# Nanobody mutations against a topoisomerase I zinc-finger domain

The target was the C-terminal Zn-finger domain of DNA topoisomerase I from Vibrionaceae.

Target sequence: MFIGCESYPECHYIAHMDEEQPQKQIACPACSKGNLVERKSRYGKVFHACDSYPKCDFALNTEPVEGECQECGFKLLTKKKSGLVCADRKCQAVQK

Starting nanobody, numbered sequentially along the chain: QVQLVESGGGLVQAGGSLRLSCAASRRTDDINSMAWFRQAPGKEREFVAKINWLLGGATYGDSVKGRFTISRDKGKNTVYLQMDSLKPEDTAVYYCAAKEFGGYGSRPEEYDYWGQGTQVTVSS

Structure prediction before any mutation:
């Protein structure tokens, strides 16, 4: 159990227990065959990329949120300061 | 907004080599990947190669696989296309393109920013 959080962003710096705490699985909305994997740049910025890379190159630099866009039906949302928005770059509709 | 500027095009004999460069005008924190496309007269714009900006992995179009190499220099906000074993069929205007996070795939409509293009001519 990660202290004070889910098994997600901040928790990947906590001492990792060998697969005893499964990671939240978010299906890649672009290919539906891969999952988004949290990755960190050398500058400490967190991003999320499809693990079917390079076949699928979908990635986000904002927090992914499971859900379906009310406007276009894309099966991923992302959290921004303005609220929840569609994770598809071509849509970005704010969810109500 | 990102402006992309290509350079390195020119005239070269078949079998020769050229190296194209594409410089981005500013830091590209929102860019997922950068790519090269090309367009010959009377043809549609064709995918050549793309490279993921952060991960570094590359994907190539079938017609250039094994002959072209895409690379990046993140410190200079620049991508390169090394073109070896050039053929007359490689003659085209080459365009640099970039797509933001949340975009995916290799179709031209997935790319948000485009350069003006640089001419590559391969003579027999």
């Amino acid at each position: 159990m990660f202290i004070g959080c889910e098994s997600y962003p901040e928790c990947h710096y906590i001492a990792h227990m060998d697969e005893e705490q499964p990671q939240k699985q978010i299906a890649c909305p672009a290919c539906s065959k891969g999952n988004l994997v949290e990755r960190k740049s050398r500058y400490g910025k967190v991003f999320h990329a499809c693990d079917s890379y390079p076949k699928c190159d979908f990635a986000l630099n904002t927090e992914p949120v499971e859900g379906e866009c009310q406007e276009c039906g894309f099966k991923l949302l992302t959290k921004k300061k303005s609220g929840l928005v569609c994770a598809d770059r071509k849509c970005q509709a704010v969810q109500k | 907004q990102v402006q992309l500027v290509e350079s390195g095009g020119g005239l070269v004999q078949a079998g020769g080599s050229l190296r194209l460069s594409c410089a981005a005008s500013r830091r590209t924190d929102d860019i997922n990947s950068m790519a090269w496309f090309r367009q010959a007269p009377g043809k549609e714009r064709e995918f050549v190669a793309k490279i993921n900006w952060l991960l570094g992995g590359a994907t190539y179009g079938d017609s250039v696989k094994g002959r072209f190499t895409i690379s990046r220099d993140k410190g200079k906000n620049t991508v390169y296309l090394q073109m070896d074993s050039l053929k007359p069929e490689d003659t085209a205007v080459y365009y640099c393109a970039a797509k933001e996070f949340g975009g995916y795939g290799s179709r031209p409509e997935e790319y948000d920013y485009w350069g003006q293009g640089t001419q590559v001519t391969v003579s027999s």

All structures and binding effects here were computed rather than measured, so however plausible, they remain predictions.

## Step 1: L54Y

L54Y on the target: probable large impairment relative to the starting design, which served as the first reference. In CDR2, Leu54 had rested against Phe47 on a target strand. With tyrosine, the complex could not be modelled reliably. The longer, rigid ring may not have fitted the space beside Phe47.

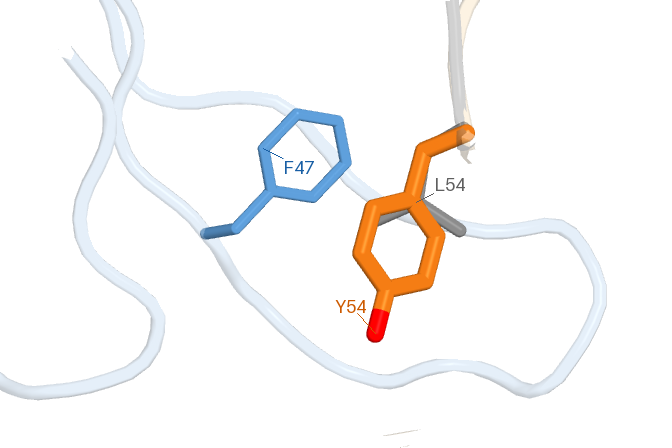
L54Y laid onto the reference pose near Phe47, with the old side chain gray, the new one orange and target residues blue. These views use one predicted model apiece and draw its polar contacts as dashes; some don't hold up in repeat predictions, and the text doesn't count them.

## Step 2: N52D

N52D weakened predicted binding to the target. Asn52 in CDR2 had lain against the target's Tyr53, and the aspartate variant gave no dependable placement. Since the two side chains are nearly the same shape, the likely problem was a negative charge next to an aromatic ring.

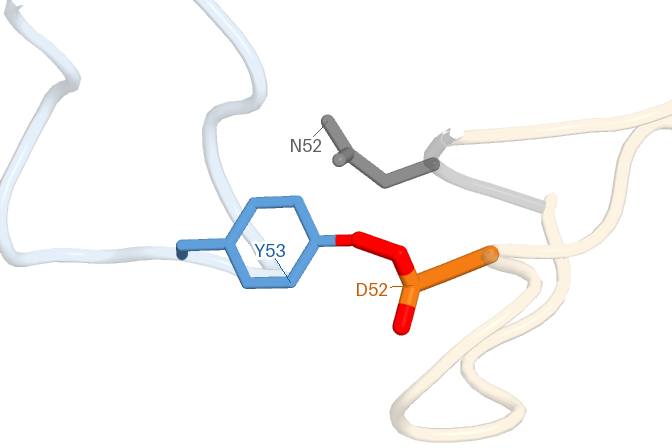
N52D beside the target's Tyr53.

## Step 3: E110R

E110R, when placed in the reference, appeared strongly favorable to predicted binding. Glu110 in CDR3 had formed a salt bridge with the target's Lys90. Arginine bridged to the target's Asp88 instead while lying along Lys90, and the binder's Asp112 gained close contact with the target's Arg89. This target loop carries both charges, and arginine's long side chain seemed able to reach the acid while keeping nonpolar contact with the lysine. The variant became the reference.

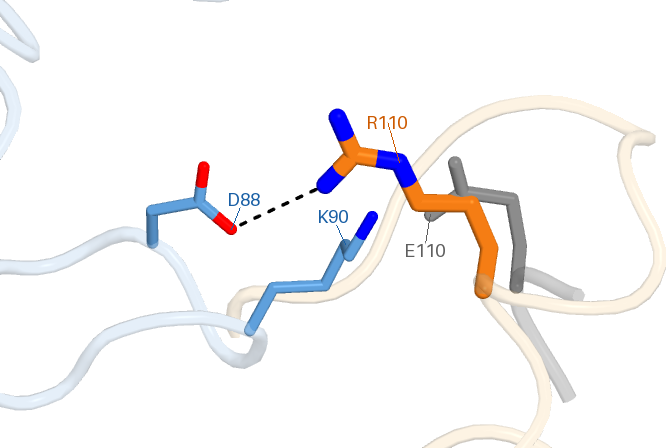
E110R with the target's Asp88 and Lys90.

## Step 4: L54I

The verdict on L54I was that it destabilized the modelled complex. Isoleucine kept the leucine's contact with the target's Phe47 and also met its Ser41, while the binder's Phe101 gained contact with Phe47. These additions did not explain the loss. Branching nearer the backbone may have suited this part of CDR2 less well, and Leu54 stayed.

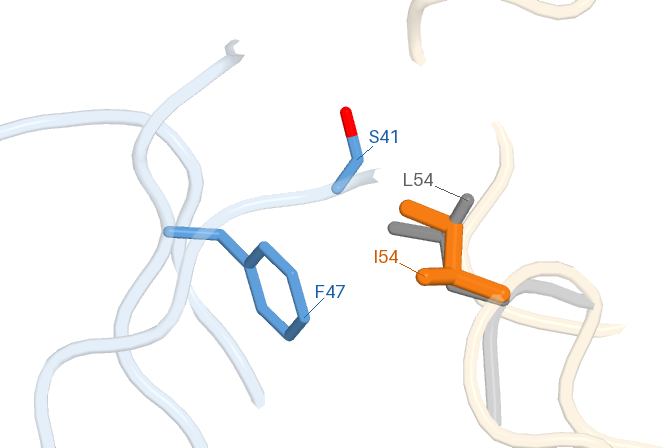
L54I with the target's Ser41 and Phe47.

## Step 5: Y104L

In mutant Y104L, predicted target binding was greatly diminished. Tyr104 in CDR3 had nestled against the target's Ala30, Phe58 and Phe74, and no trustworthy pose emerged with leucine. Hydrophobicity alone was apparently not enough for this patch, which may need the reach and flat face of a ring.

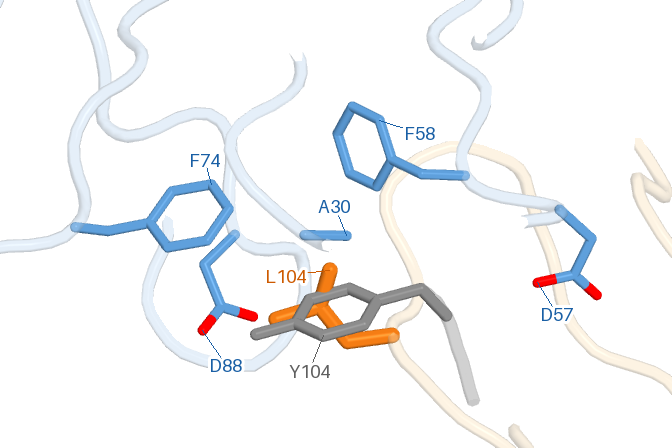
Y104L among the target's Ala30, Asp57, Phe58, Phe74 and Asp88.

## Step 6: K50Q

K50Q was predicted to make the nanobody bind the target better. Lys50 in CDR2 had formed a salt bridge with the target's Asp57, which glutamine replaced with a hydrogen bond. The binder's Lys99 already paired with that aspartate, so a neutral donor may have satisfied it without the cost of drawing another positive charge out of water. The reference now carried E110R/K50Q.

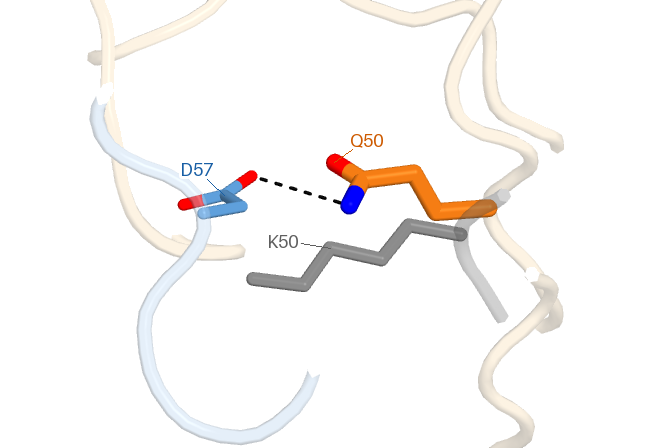
K50Q beside the target's Asp57.

## Step 7: R110E

R110E on the target: probable large impairment. Restoring the original glutamate removed the arginine that had bridged to the target's Asp88 and leaned on its Lys90, and the binding mode became uncertain. This agreed with step 3 and suggested that the preference for arginine persisted with Gln50 present.

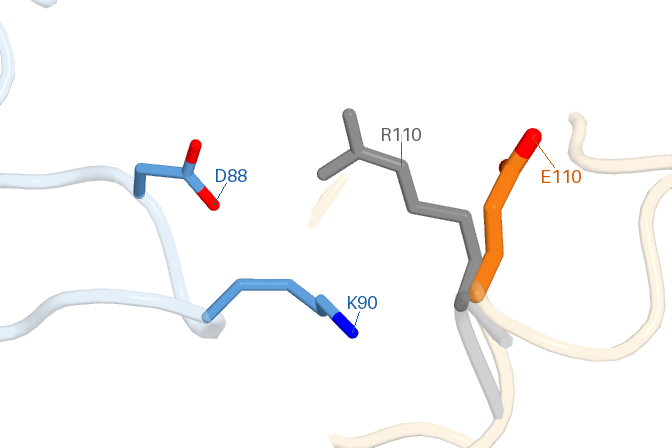
R110E laid onto the reference pose, with the target's Asp88 and Lys90.

## Step 8: F101I

F101I sharply weakened computed binding. At this CDR3 position, isoleucine touched the same target residues as phenylalanine: Ala59, Leu60 and Asn61. Elsewhere, however, the binder's Asp30 lost its hydrogen bond to Asn61, and its Thr59 lost a contact with the target's Pro54 that the reference had by then acquired. A new salt bridge from the binder's Asp112 to the target's Lys90 did not compensate. The smaller, branched side chain may have shifted how the whole nanobody sat.

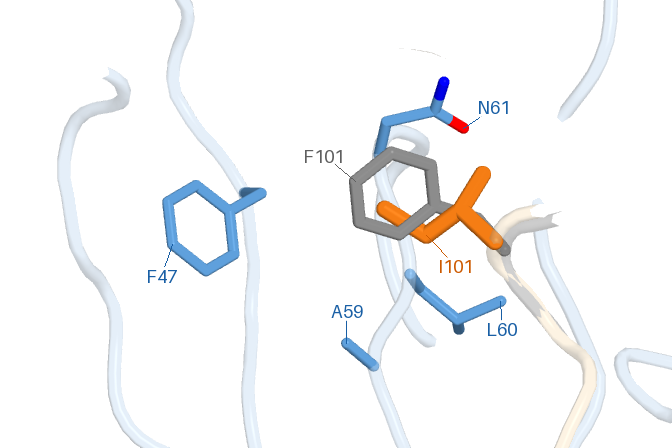
F101I with the target's Phe47, Ala59, Leu60 and Asn61.

## Step 9: D29E

It seemed that D29E was inconsequential for predicted binding. Asp29 in CDR1 had formed a salt bridge with the target's Lys45, whereas the longer glutamate only grazed the target's Asn61. That bridge probably contributed little, as is common for ion pairs exposed to water. The reference kept Asp29.

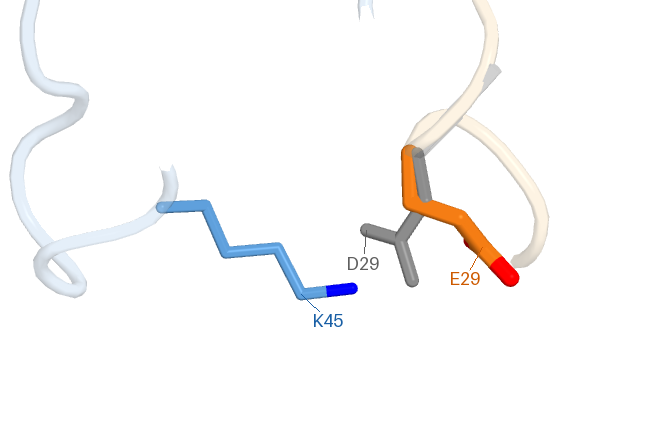
D29E near the target's Lys45.

## Step 10: G56W

The verdict on G56W was neutral for computed binding. Gly56 in CDR2 had made no consistent contact with the target, and tryptophan merely brushed the target's Arg42 and Tyr53. The binder's Lys74 also came near Arg42, a potentially repulsive pairing. There appeared to be room for a large ring but little surface for it to bury, and the mutation was not kept.

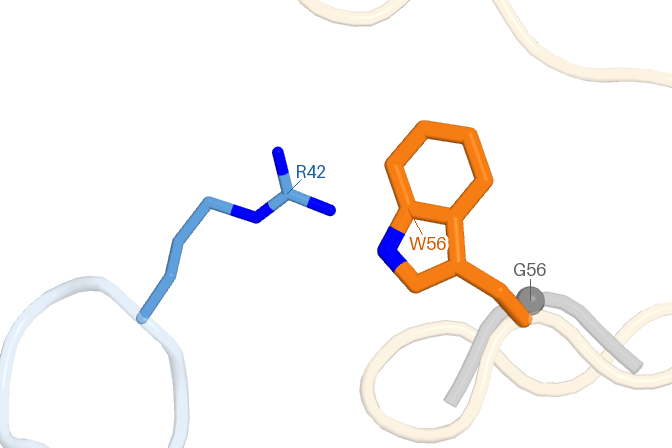
G56W near the target's Arg42.

## Step 11: F101Y

In mutant F101Y, predicted target binding was severely diminished. Phe101 had sat against the target's Ala59, Leu60 and Asn61, and adding just a hydroxyl left the complex without a reliable model. Together with F101I, this suggested a closely fitted site that needed the phenyl ring and could not accommodate a polar extension at its tip.

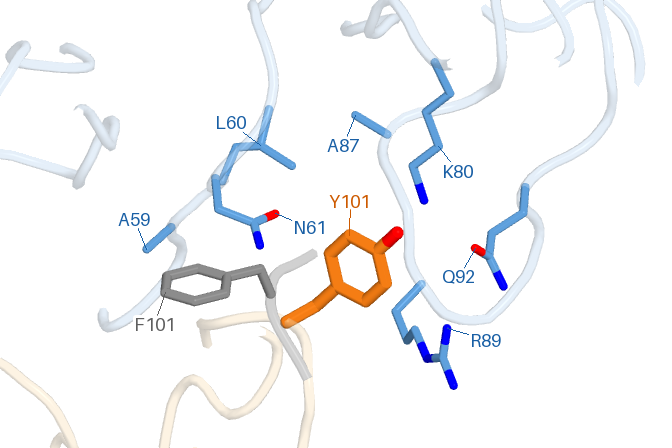
F101Y laid onto the reference pose, with the target's Ala59, Leu60, Asn61, Lys80, Ala87, Arg89 and Gln92.

## Step 12: G103L

G103L was expected to make the nanobody bind the target much worse. Gly103 in CDR3 had only skimmed the target's Asp57, Phe58 and Arg89, while leucine pressed against its Arg89 and Lys90. The added contact did not account for the outcome. Glycine may have allowed a backbone shape needed by the neighboring Gly102 and Gly105, whose main chains hydrogen-bonded to the target.

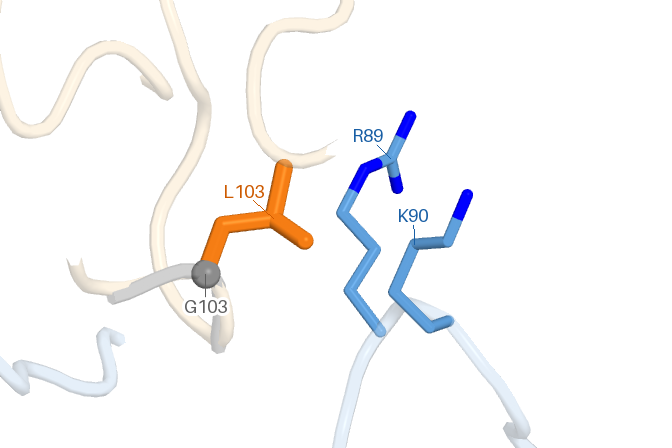
G103L with the target's Arg89 and Lys90.

## Step 13: Y104E

Y104E on the target: probable large impairment. The mutation removed the ring that had met the target's Ala30, Phe58 and Phe74, and no convincing arrangement of the complex remained. A carboxylate is a poor partner for such a nonpolar patch. Because leucine had also fared badly, loss of the aromatic ring was the likeliest shared cause.

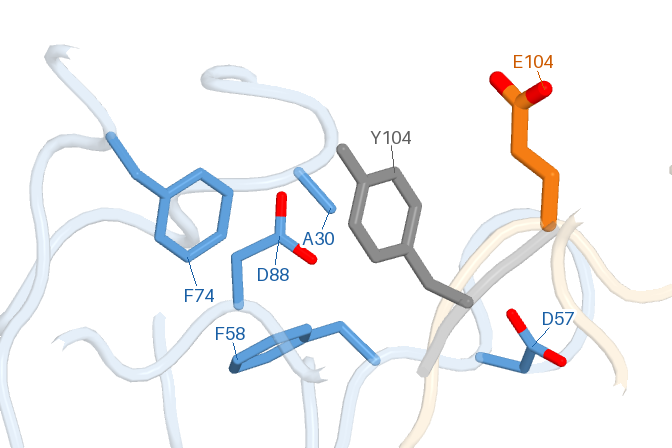
Y104E laid onto the reference pose, with the target's Ala30, Asp57, Phe58, Phe74 and Asp88.

## Step 14: K99H

K99H greatly weakened predicted binding. Lys99 in CDR3 had formed a salt bridge with the target's Asp57, and the histidine variant could not be placed with confidence. Histidine is shorter and mostly uncharged at neutral pH, so it probably could not maintain the pairing. With Gln50 in place, the mutation also left Asp57 without a positive partner on the binder.

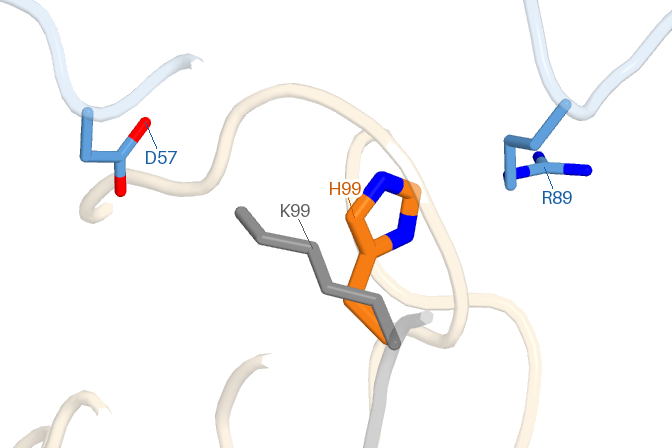
K99H with the target's Asp57 and Arg89.

## Step 15: A58T

A58T, when placed in the reference, seemed to make no difference to modelled binding. Alanine and threonine at this CDR2 position both made only glancing contact with the target's Tyr53. The side chain probably lay too far out for a hydroxyl to matter, and Ala58 was retained.

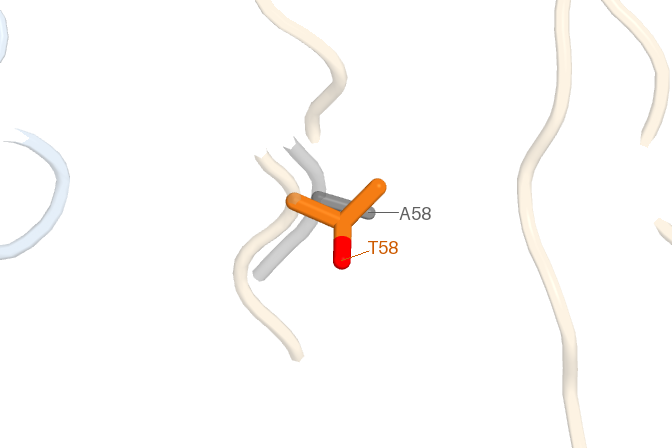
A58T, with no target residue close enough to be drawn.

## Step 16: A58V

The verdict on A58V was neutral for predicted binding. Valine, like alanine, scarcely reached the target's Tyr53. The binder's neighboring Thr59 lost its contact with the target's Pro54 at no evident cost, which suggested that this contact alone had not caused the loss with F101I. The reference was unchanged.

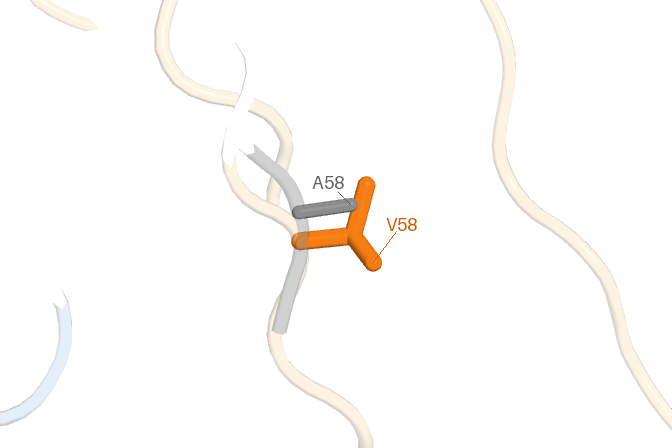
A58V, with no target residue near enough to show.

## Step 17: L55N

In mutant L55N, computed target binding was greatly diminished. Leu55 in CDR2 had lain against the target's Phe47 and Tyr53, and with asparagine the pose was unresolved. A polar amide of similar size probably could not replace the hydrophobic contact with these rings.

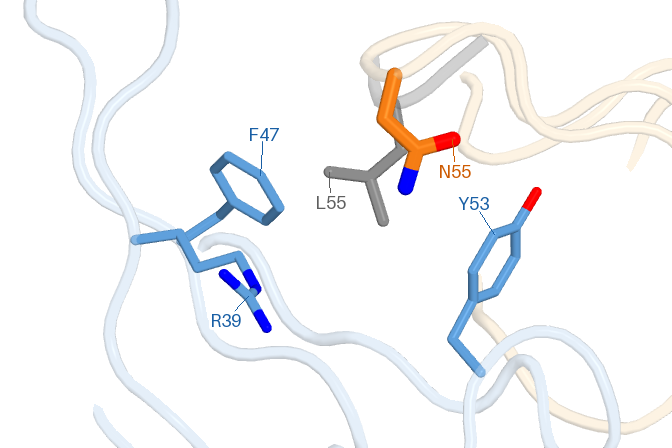
L55N laid onto the reference pose, with the target's Arg39, Phe47 and Tyr53.

## The final design

The best design overall carried E110R/K50Q. It was predicted to bind far better than the starting nanobody, and its interface was modelled with confidence.

Final sequence: QVQLVESGGGLVQAGGSLRLSCAASRRTDDINSMAWFRQAPGKEREFVAQINWLLGGATYGDSVKGRFTISRDKGKNTVYLQMDSLKPEDTAVYYCAAKEFGGYGSRPERYDYWGQGTQVTVSS

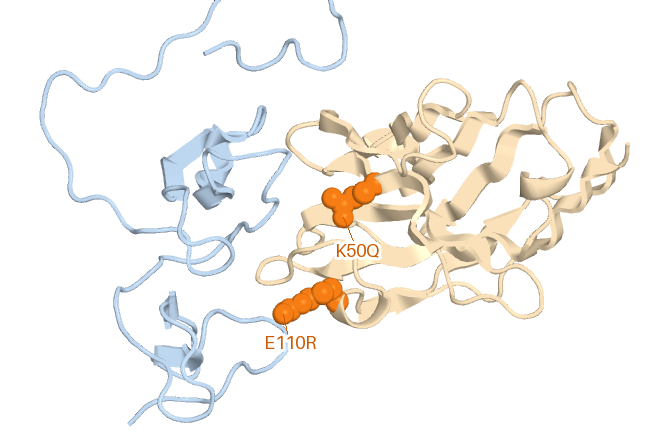
The whole final complex, with the target pale blue, the binder pale orange and the side chains that differ from the start as orange spheres.

## What this target wants from a binder

The predictions favored closely fitted nonpolar side chains in CDR3 and CDR2. In CDR3, these were Phe101 against the target's Ala59, Leu60 and Asn61, and Tyr104 against its Ala30, Phe58 and Phe74, with a glycine kept at binder position 103. In CDR2, they were Leu54 and Leu55 against the target's Phe47, with Leu55 and a neutral Asn52 also meeting its Tyr53. In the final model, Leu54 reached the target's Ser41 as well.

Among polar contacts, the predictions favored a charged Lys99 and a neutral Gln50 at the target's Asp57. On the target loop from Asp88 to Lys90, they favored Arg110, which paired with the acid and lay along the lysine. The binder's Glu100 and Asp112 bridged to the target's Arg89 but were never mutated, so their importance was untested. Binder positions 29, 56 and 58 tolerated the mutations tried without predicted gain.

The predictions argued against removing the rings at binder positions 101 and 104, adding bulk at 103, placing an acid at 52 or 110, making 55 polar, or giving up the lysine at 99. Even conservative swaps such as F101Y and L54I were disfavored, and extra contacts were no guarantee of better predicted binding.